Target, acylphosphatase from Pseudomonadota: MEIRHLIITGRVQGVCYRASMTQEAQRLGVTGWVRNRHDGSVEAMIAGAPEAVAAQIAWSRSGPPAARVEQVAVEPGEGEYIGFTQLPTA

Starting antibody Fv: VH: QVQLVQSGAEVKKPGASVKVSCKAFGYTFTFYFIHWVRQAPGQGLEWVGWIIALYGNTNYAQKFQGRVTMTRDTSISTAYMELSRLRSDDTAVYYCARADVINDALDIWGQGTMVTVSS VL: DIQMTQSPSSVSASVGDRVTIACRASESVSSYLNWYQQRPGKAPQLLIYAASSLASGVPSRFSGSGSGTDFTLTINSLQPEDFATYYCQQSYKLPFTFGGGTKLEIK

Co-folded model of the target and the binder:
Amino acid sequence: MEIRHLIITGRVQGVCYRASMTQEAQRLGVTGWVRNRHDGSVEAMIAGAPEAVAAQIAWSRSGPPAARVEQVAVEPGEGEYIGFTQLPTA
Amino acid sequence: QVQLVQSGAEVKKPGASVKVSCKAFGYTFTFYFIHWVRQAPGQGLEWVGWIIALYGNTNYAQKFQGRVTMTRDTSISTAYMELSRLRSDDTAVYYCARADVINDALDIWGQGTMVTVSS
Amino acid sequence: DIQMTQSPSSVSASVGDRVTIACRASESVSSYLNWYQQRPGKAPQLLIYAASSLASGVPSRFSGSGSGTDFTLTINSLQPEDFATYYCQQSYKLPFTFGGGTKLEIK
């Protein structure tokens, strides 16, 4: 079981990033959450099997077609999650 | 046993194209990125771009945008870099390197492919 | 683009010496800073990742430190096999960029 915290920067808001990430997480069996931040970044917590978490991170570095991802900062995460949810902007 | 093996040296004329291959051994190819880095003779390292092996998406350094194409064939665990409209300042050793998805650090490098562009 | 500046560009030292190589980023790269060793005629090899973590199989005489904009690679007891060029590289923001290299020559 792997749990990772992601901060995603670039042109990543207003491009369907969160919805697309949610769809990919559901496909991979990844749980956690995703939200916009007021500084323009996208923040996520992702949990799952090591291979599923690795695939979610790989997806995150490209994102949906309209996104221009410049950086994905990956740190250890924490928590227990059922499903994958979109949270309010913080 | 984890390794990246590249295609052999190439000599090209200005205006031609070159396609370098990079075959992965001993690990699951689709779990990693392949980066391409070049080094002109006597010079430092220069990042060319990356391809996400699983998804096929790419990102290129701006100076190569429009001249470089990175592809892969997951069925044979092989990545490719094609550079077009070659000029003499493209003469370099071209390396492929594997990056893990967390640190994006280049932990396994190919042996390099010398591409010489001369009249 | 984030510019990476290494100093010194070259250094000569004796076996057993401590050698320190500096790397400065033009803007913060947090801890997304890697070090590579390149021996003459060979491909680069990963030495340090995430500013301070030793890559697999790297001797403990190598260490990395720093965060933000200023980073240091230290070799605590220089060995003959450490004759090489050392590169820092930021993996924080695309496009990834390398320092200009530091050539270490053994006296």
């Amino acid at each position: 079981m792997e749990i990772r915290h992601l901060i995603i920067t670039g042109r990543v808001q207003g491009v369907c990033y969160r919805a697309s990430m949610t769809q990919e997480a559901q496909r991979l069996g990844v749980t956690g959450w995703v939200r916009n931040r007021h500084d323009g970044s996208v923040e996520a917590m992702i949990a799952g099997a090591p291979e599923a978490v690795a695939a979610q991170i790989a997806w995150s570095r490209s994102g949906p077609p309209a996104a221009r991802v410049e950086q994905v900062a990956v740190e250890p995460g924490e928590g227990e999650y059922i499903g994958f949810t979109q949270l309010p902007t913080a | 046993q984890v390794q990246l093996v590249q295609s052999g040296a190439e000599v090209k004329k200005p205006g031609a194209s070159v396609k370098v291959s990079c075959k992965a051994f001993g690990y699951t190819f689709t779990f990693y990125f392949i980066h391409w880095v070049r080094q002109a003779p006597g010079q430092g390292l220069e990042w060319v771009g990356w391809i996400i092996a699983l998804y096929g998406n790419t990102n290129y350094a701006q100076k190569f945008q429009g001249r470089v194409t990175m592809t892969r064939d997951t069925s044979i665990s092989t990545a490719y870099m094609e550079l077009s409209r070659l000029r003499s300042d493209d003469t370099a050793v071209y390396y492929c390197a594997r990056a893990d998805v967390i640190n994006d650090a280049l932990d396994i490098w190919g042996q390099g492919t010398m591409v010489t562009v001369s009249s | 683009d984030i510019q990476m500046t290494q100093s010194p560009s070259s250094v000569s030292a004796s076996v057993g010496d401590r050698v320190t190589i500096a790397c400065r980023a033009s803007e913060s790269v947090s801890s997304y800073l890697n070090w590579y060793q390149q021996r003459p005629g060979k491909a680069p090899q990963l030495l340090i990742y995430a500013a301070s973590s030793l890559a697999s199989g790297v001797p403990s005489r190598f260490s990395g430190s720093g965060s933000g904009t200023d980073f240091t690679l230290t070799i605590n007891s220089l060995q003959p096999e450490d004759f090489a060029t050392y590169y820092c590289q930021q993996s924080y923001k695309l496009p990834f960029t390398f320092g200009g290299g530091t050539k270490l020559e053994i006296k």

Binder residues carry H: for the heavy chain or L: for the light chain, and residues without a prefix belong to the target. Numbering is sequential along each chain. All structures and outcomes here were predicted computationally, and none was tested in the laboratory.

The site was largely helical, taking in Glu24 and a face running from Glu51 to Ser62, with a neighbouring strand from Glu70 to Val74. In the starting design, the heavy chain covered Ala54, Ala55, Ile57, Ala58 and Trp59 with hydrophobic side chains and met Arg61 through CDR-H1 and CDR-H3. The light chain lay along the strand.

## Candidate 1: L:K93R

With L:K93R, the binder was predicted to hold the target about as firmly as before. In CDR-L3, L:Lys93 had only grazed Glu70 and Gln71, whereas the arginine rested against Glu70. Both side chains are long and positive, which suits an acidic neighbour, and the closer contact brought no clear gain. The starting design remained the incumbent.

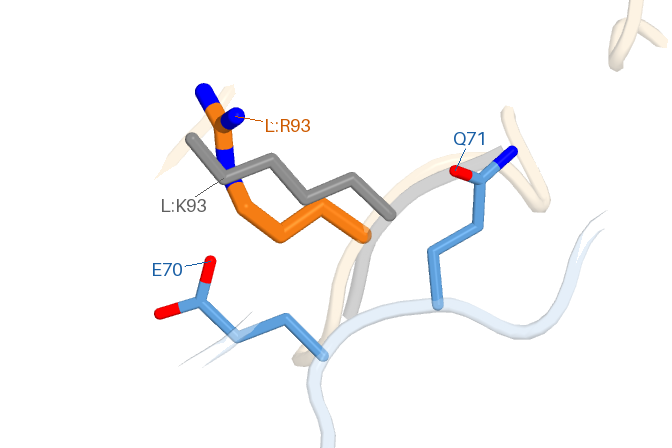
L:K93R is shown with the old side chain in gray, the new one in orange, and target Glu70 and Gln71 in blue. Only one of the repeated predictions is pictured each time, with dashes for its possible hydrogen bonds; the text counts only contacts that most of the models share.

## Candidate 2: L:Y32W

Predicted binding worsened sharply with L:Y32W. In CDR-L1, L:Tyr32 had formed a hydrogen bond to the backbone of Val74, and with tryptophan there the binder could not be placed reliably. Tryptophan lacks the hydroxyl and has a larger ring system, so it probably could not meet the strand in the same way. The tyrosine stayed.

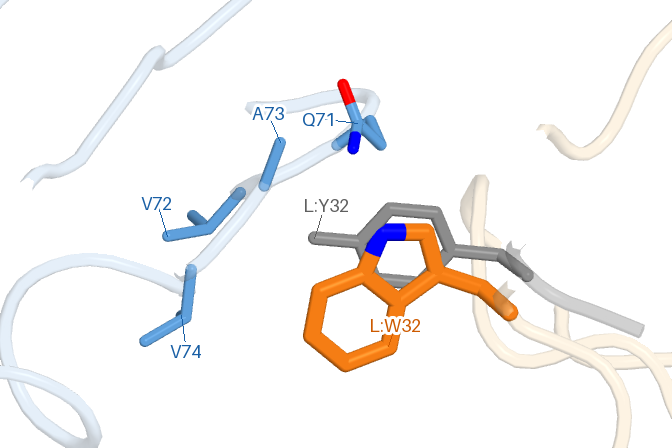
L:Y32W is shown beside target Gln71, Val72, Ala73 and Val74.

## Candidate 3: H:F33Q

Next to the incumbent, the H:F33Q variant was predicted to bind far worse. H:Phe33 in CDR-H1 had lain against Ala58 and Arg61, and the glutamine variant gave no dependable model of the complex. A polar amide was probably a poor partner for the alanine methyl group and the hydrocarbon stem of the arginine. The change was dropped.

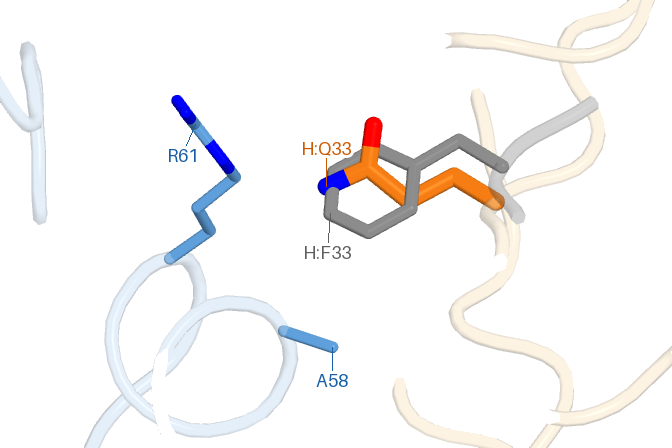
H:F33Q is shown with target Ala58 and Arg61.

## Candidate 4: L:K93N

Carrying L:K93N, the binder was expected to bind much worse than the incumbent. Although L:Lys93 had only brushed Glu70 and Gln71, asparagine left the binding arrangement uncertain. Such light contacts did not explain so large a loss. Since arginine had been tolerated, length or positive charge near Glu70 may have mattered. The lysine was retained.

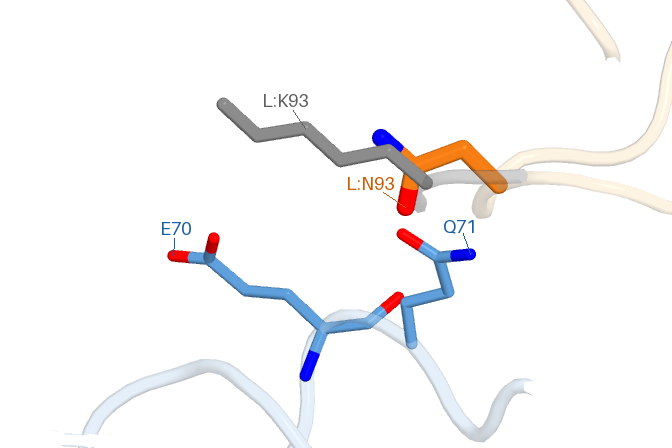
L:K93N is shown near target Glu70 and Gln71.

## Candidate 5: H:Y55L

On making H:Y55L, modelled binding deteriorated greatly versus the incumbent. H:Tyr55 in CDR-H2 had hydrogen-bonded to Glu24 while nestling against Glu24, Ala58 and Trp59. The leucine variant had no trustworthy placement on the target. Leucine is hydrophobic but offers neither the hydroxyl nor the flat ring, and either loss could have contributed. The incumbent stood.

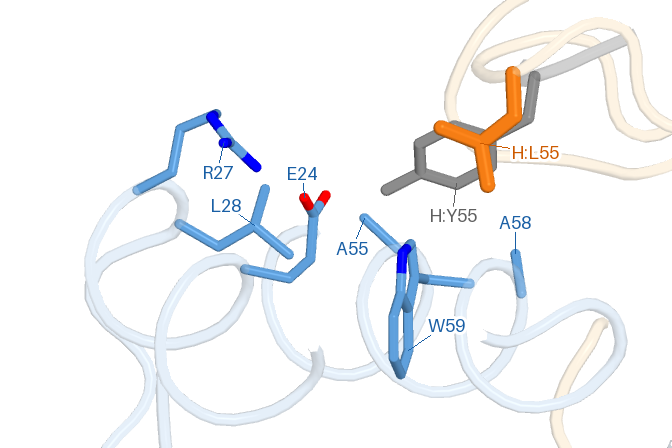
H:Y55L is shown among target residues including Glu24, Ala58 and Trp59.

## Candidate 6: H:F33L

Against the target, the H:F33L variant was predicted to perform better than the incumbent. H:Phe33 had touched both Ala58 and Arg61, and the leucine kept only the Arg61 contact, so the contacts alone did not explain the gain. Taken with the glutamine result, this suggested a position that preferred a nonpolar side chain and accommodated a smaller one more easily. H:F33L was carried forward in the new incumbent.

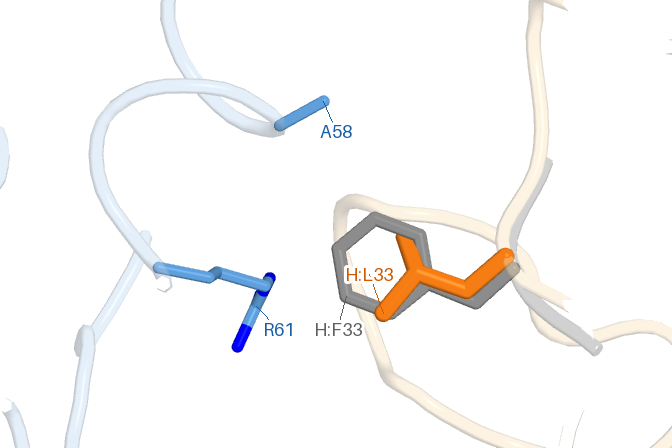
H:F33L is shown beside target Ala58 and Arg61.

## Candidate 7: H:Y55W

With H:Y55W, the binder was predicted to hold the target far less firmly. The tyrosine had reached Glu24 with a hydrogen bond while lying on Ala58 and Trp59, but no reliable complex emerged with tryptophan. Although the indole is aromatic and can donate a hydrogen bond, its width and differently placed donor probably did not fit. The change was not kept.

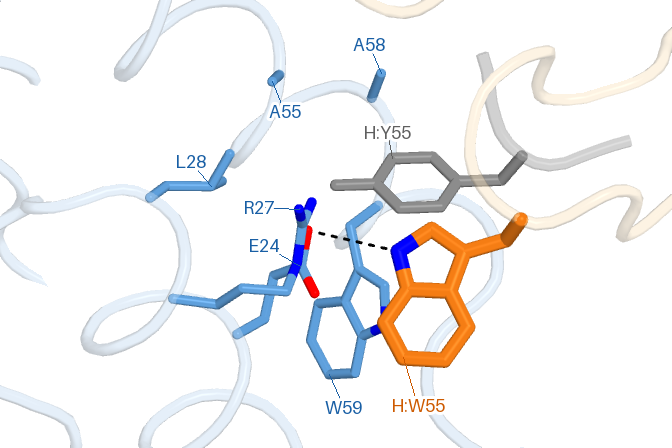
H:Y55W is shown with nearby target residues, including Glu24, Ala58 and Trp59.

## Candidate 8: H:I52N

Computed binding worsened greatly with H:I52N. H:Ile52 in CDR-H2 had covered Ala58, and with asparagine the binder's position became uncertain. An alanine side chain offers an amide no hydrogen-bonding partner, so the change probably traded useful hydrophobic contact for a poorly satisfied polar group. The isoleucine stayed.

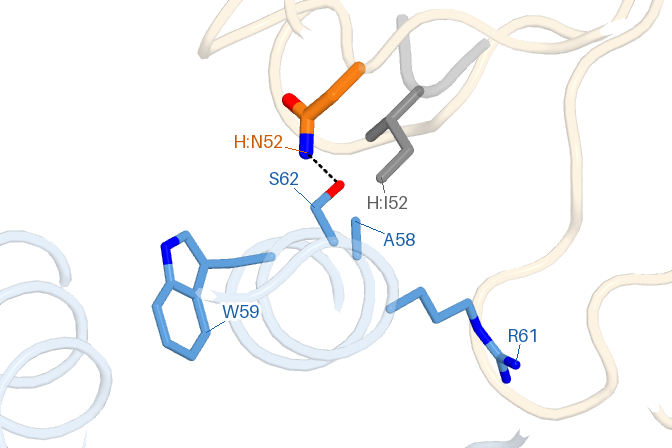
H:I52N is shown with target Ala58, Trp59, Arg61 and Ser62.

## Candidate 9: H:Y55K

Next to the incumbent, the H:Y55K variant was expected to bind much worse. Lysine might in principle have replaced the tyrosine's hydrogen bond to Glu24 with a salt bridge, but no convincing bound arrangement was found. A flexible, charged chain was probably a poor substitute for the ring against Ala58 and Trp59. The incumbent was unchanged.

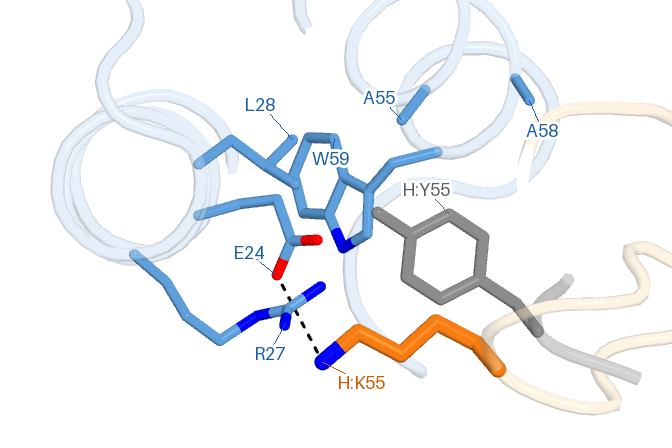
H:Y55K is shown among target residues including Glu24, Arg27 and Trp59.

## Candidate 10: H:L54V

Carrying H:L54V, the binder was predicted to bind worse than the incumbent. H:Leu54 in CDR-H2 had sat against Ala55, whereas the valine only skimmed Ala58. Nearby, H:Ile52 gained contact with Arg61, but this did not make up the difference. Valine is a carbon shorter and apparently lacked the reach to cover Ala55, so the leucine was retained.

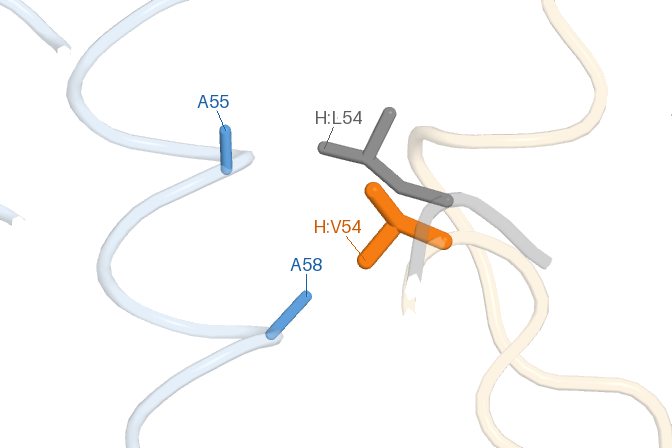
H:L54V is shown beside target Ala55 and Ala58.

## Candidate 11: H:I102Q

On making H:I102Q, predicted binding deteriorated versus the incumbent. H:Ile102 in CDR-H3 had leaned on Val74, and the glutamine did too, so no lost partner accounted for the result. The likely difference was in the quality of the contact, since a branched hydrocarbon matches valine better than a polar amide does. The change was dropped.

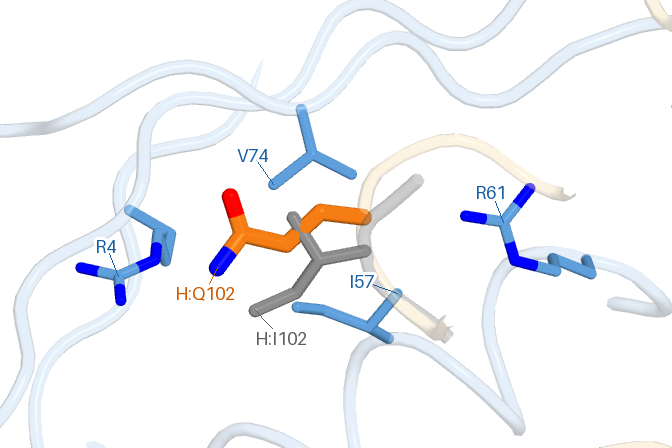
H:I102Q is shown with target Arg4, Ile57, Arg61 and Val74.

## Candidate 12: H:Y55F

Against the target, the H:Y55F variant was computed to perform worse than the incumbent. The phenylalanine ring still lay against Glu24 and Trp59, but the hydrogen bond to Glu24 and the contact with Ala58 were gone. Because only the hydroxyl had been removed, the result pointed to a contribution from that group. The loss was milder than with tryptophan or lysine, suggesting that the ring's shape also counted. The tyrosine stayed.

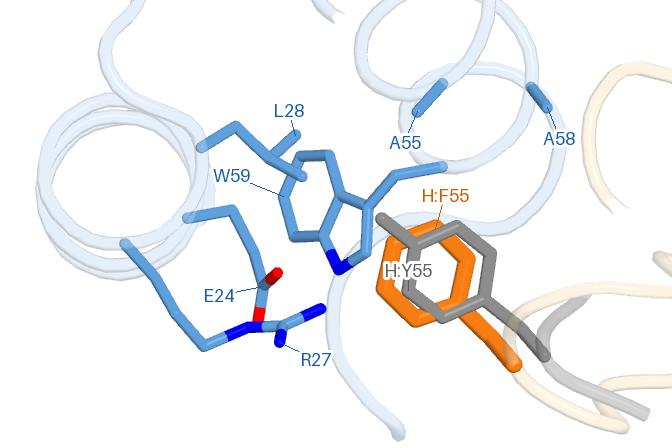
H:Y55F is shown near target residues including Glu24, Ala58 and Trp59.

## Candidate 13: H:Y55E

With H:Y55E, the binder was predicted to hold the target much less firmly. The change removed the ring that had met Ala58 and Trp59 and the hydroxyl that had bonded to Glu24, and the complex could not be modelled with confidence. Repulsion between the new carboxylate and Glu24 may have added to the cost. The incumbent stood.

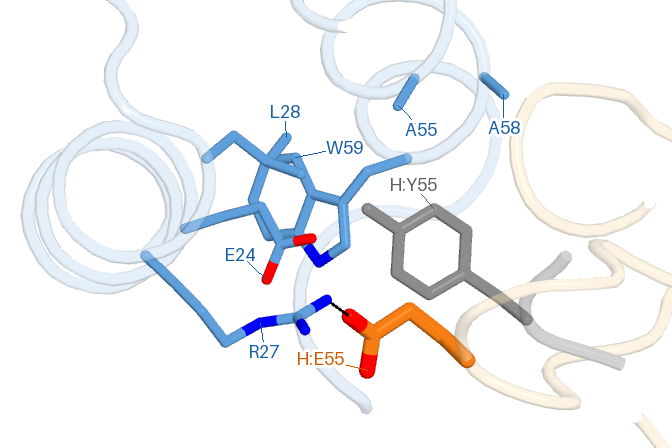
H:Y55E is shown with surrounding target residues, including Glu24, Arg27 and Trp59.

## Candidate 14: H:D104Y

Modelled binding worsened severely with H:D104Y. H:Asp104 in CDR-H3 had formed a salt bridge with Arg61, and the tyrosine variant had no well-defined position on the target. A bulky, neutral ring cannot balance the arginine's charge, and it may also have crowded the loop where the backbones of H:Val101 and H:Ile102 bonded to that same arginine. The aspartate was retained.

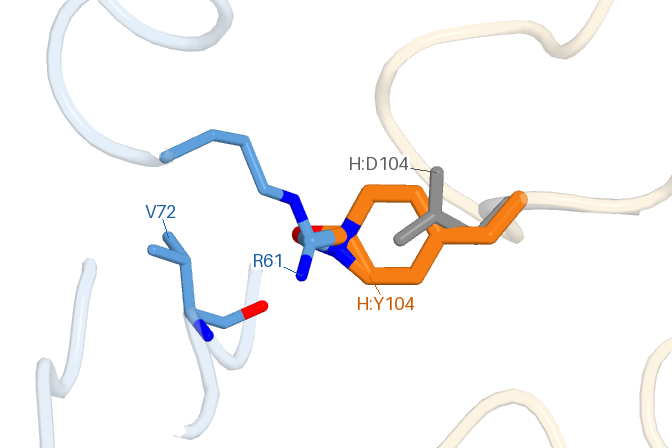
H:D104Y is shown beside target Arg61 and Val72.

## Candidate 15: H:A105V

Next to the incumbent, the H:A105V variant was predicted to bind far better. Neither alanine nor valine at this CDR-H3 position made lasting contact with the target, so direct contacts did not explain the gain. Elsewhere, the adjacent H:Asp104 came to pack against its salt-bridge partner Arg61, while L:Tyr32 lost contact with Ala73. The larger, branched valine may have supported the loop in a shape that suited Arg61. H:A105V joined H:F33L in the incumbent.

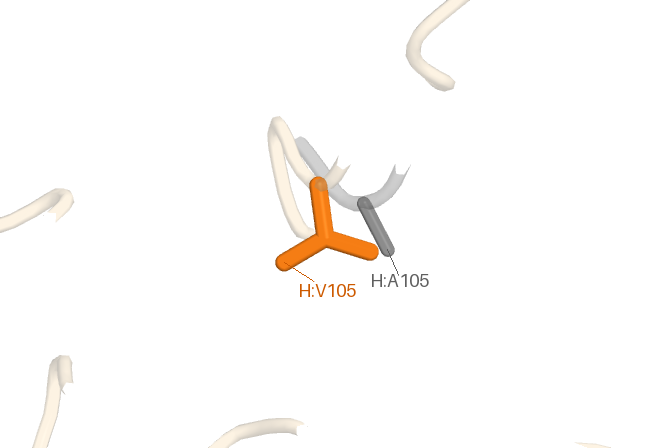
H:A105V is shown with no target residue close enough to be drawn.

## Candidate 16: H:N103D

Carrying H:N103D, the binder was expected to bind better than the incumbent. H:Asn103 in CDR-H3 had made no consistent contact with the target, whereas the aspartate just reached Arg61. L:Tyr32 also lost its contact with Gln71. The change added negative charge with little difference in size, which plausibly strengthened attraction to the arginine, although no new salt bridge appeared. H:N103D was carried forward with H:F33L and H:A105V.

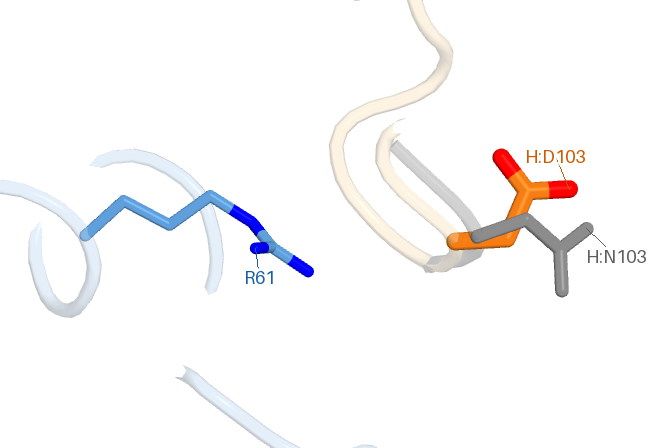
H:N103D is shown near target Arg61.

## Candidate 17: H:Y55L

When H:Y55L was made on the updated incumbent, predicted binding deteriorated. Here H:Tyr55 had hydrogen-bonded to Glu24 and the backbone of Ala55, besides resting against Glu24, Ala58 and Trp59. Leucine kept only the Trp59 contact, and H:Ile52 lost touch with Arg61 and Ser62. The penalty was smaller than on the starting design, perhaps because the intervening changes helped hold the complex together, but leucine again seemed unable to supply the tyrosine's reach and polar tip. The change was not kept.

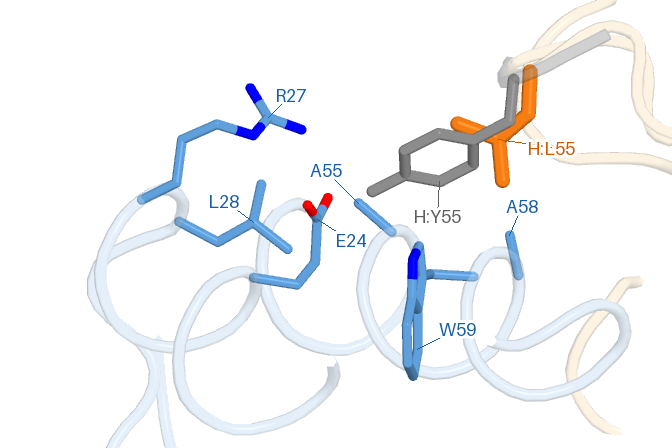
H:Y55L is shown among target residues including Glu24, Ala55, Ala58 and Trp59.

## The best design

The best design combined H:F33L+H:N103D+H:A105V and was predicted to bind far better than the start, with a confidently modelled interface.

Its sequence: VH: QVQLVQSGAEVKKPGASVKVSCKAFGYTFTFYLIHWVRQAPGQGLEWVGWIIALYGNTNYAQKFQGRVTMTRDTSISTAYMELSRLRSDDTAVYYCARADVIDDVLDIWGQGTMVTVSS VL: DIQMTQSPSSVSASVGDRVTIACRASESVSSYLNWYQQRPGKAPQLLIYAASSLASGVPSRFSGSGSGTDFTLTINSLQPEDFATYYCQQSYKLPFTFGGGTKLEIK

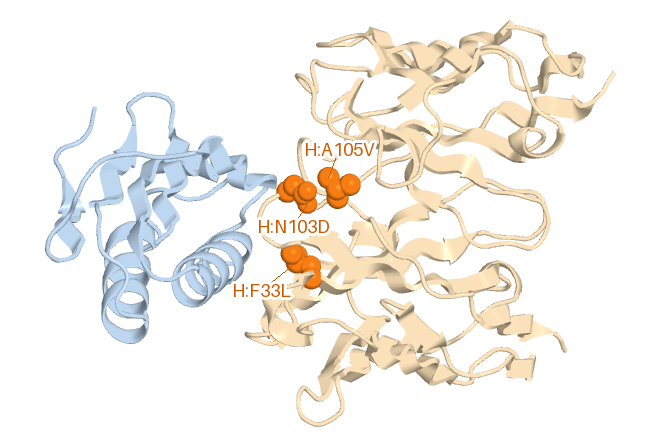
The whole final complex is shown with the target in pale blue, the binder in pale orange, and the side chains that differ from the start as orange spheres.

## What the predictions favored

The predictions favored a binder that surrounded Arg61 with both polar and nonpolar partners. H:Asp104 supplied the salt bridge, H:Asp103 added nearby negative charge, and the backbones of H:Val101 and H:Ile102 provided hydrogen bonds. H:Leu33, H:Trp50 and H:Ile52 lay against the same arginine. Valine was strongly preferred to alanine at H:105, probably as support for the loop.

On the nonpolar surfaces, they favored aliphatic side chains of the appropriate length: leucine at H:33, isoleucine at H:52 over Ala58, leucine at H:54 over Ala55, and isoleucine at H:102 against Val74. At H:55, tyrosine outperformed every replacement tried, combining a ring against Ala58 and Trp59 with a hydroxyl for Glu24.

Along the strand, L:Tyr92 and L:Leu94 made backbone hydrogen bonds to Gln71 and Glu70, respectively, and the predictions favored a long, positive side chain at L:93. Tyrosine was much preferred to tryptophan at L:32 in the starting design, though it was not among the final contacts.

The changes to avoid, by these predictions, were amides at H:33, H:52, H:102 or L:93, shortening H:54 to valine, enlarging L:Tyr32 or H:Tyr55 to tryptophan, losing the hydroxyl or ring at H:55, and trading H:Asp104 for a bulky, neutral side chain.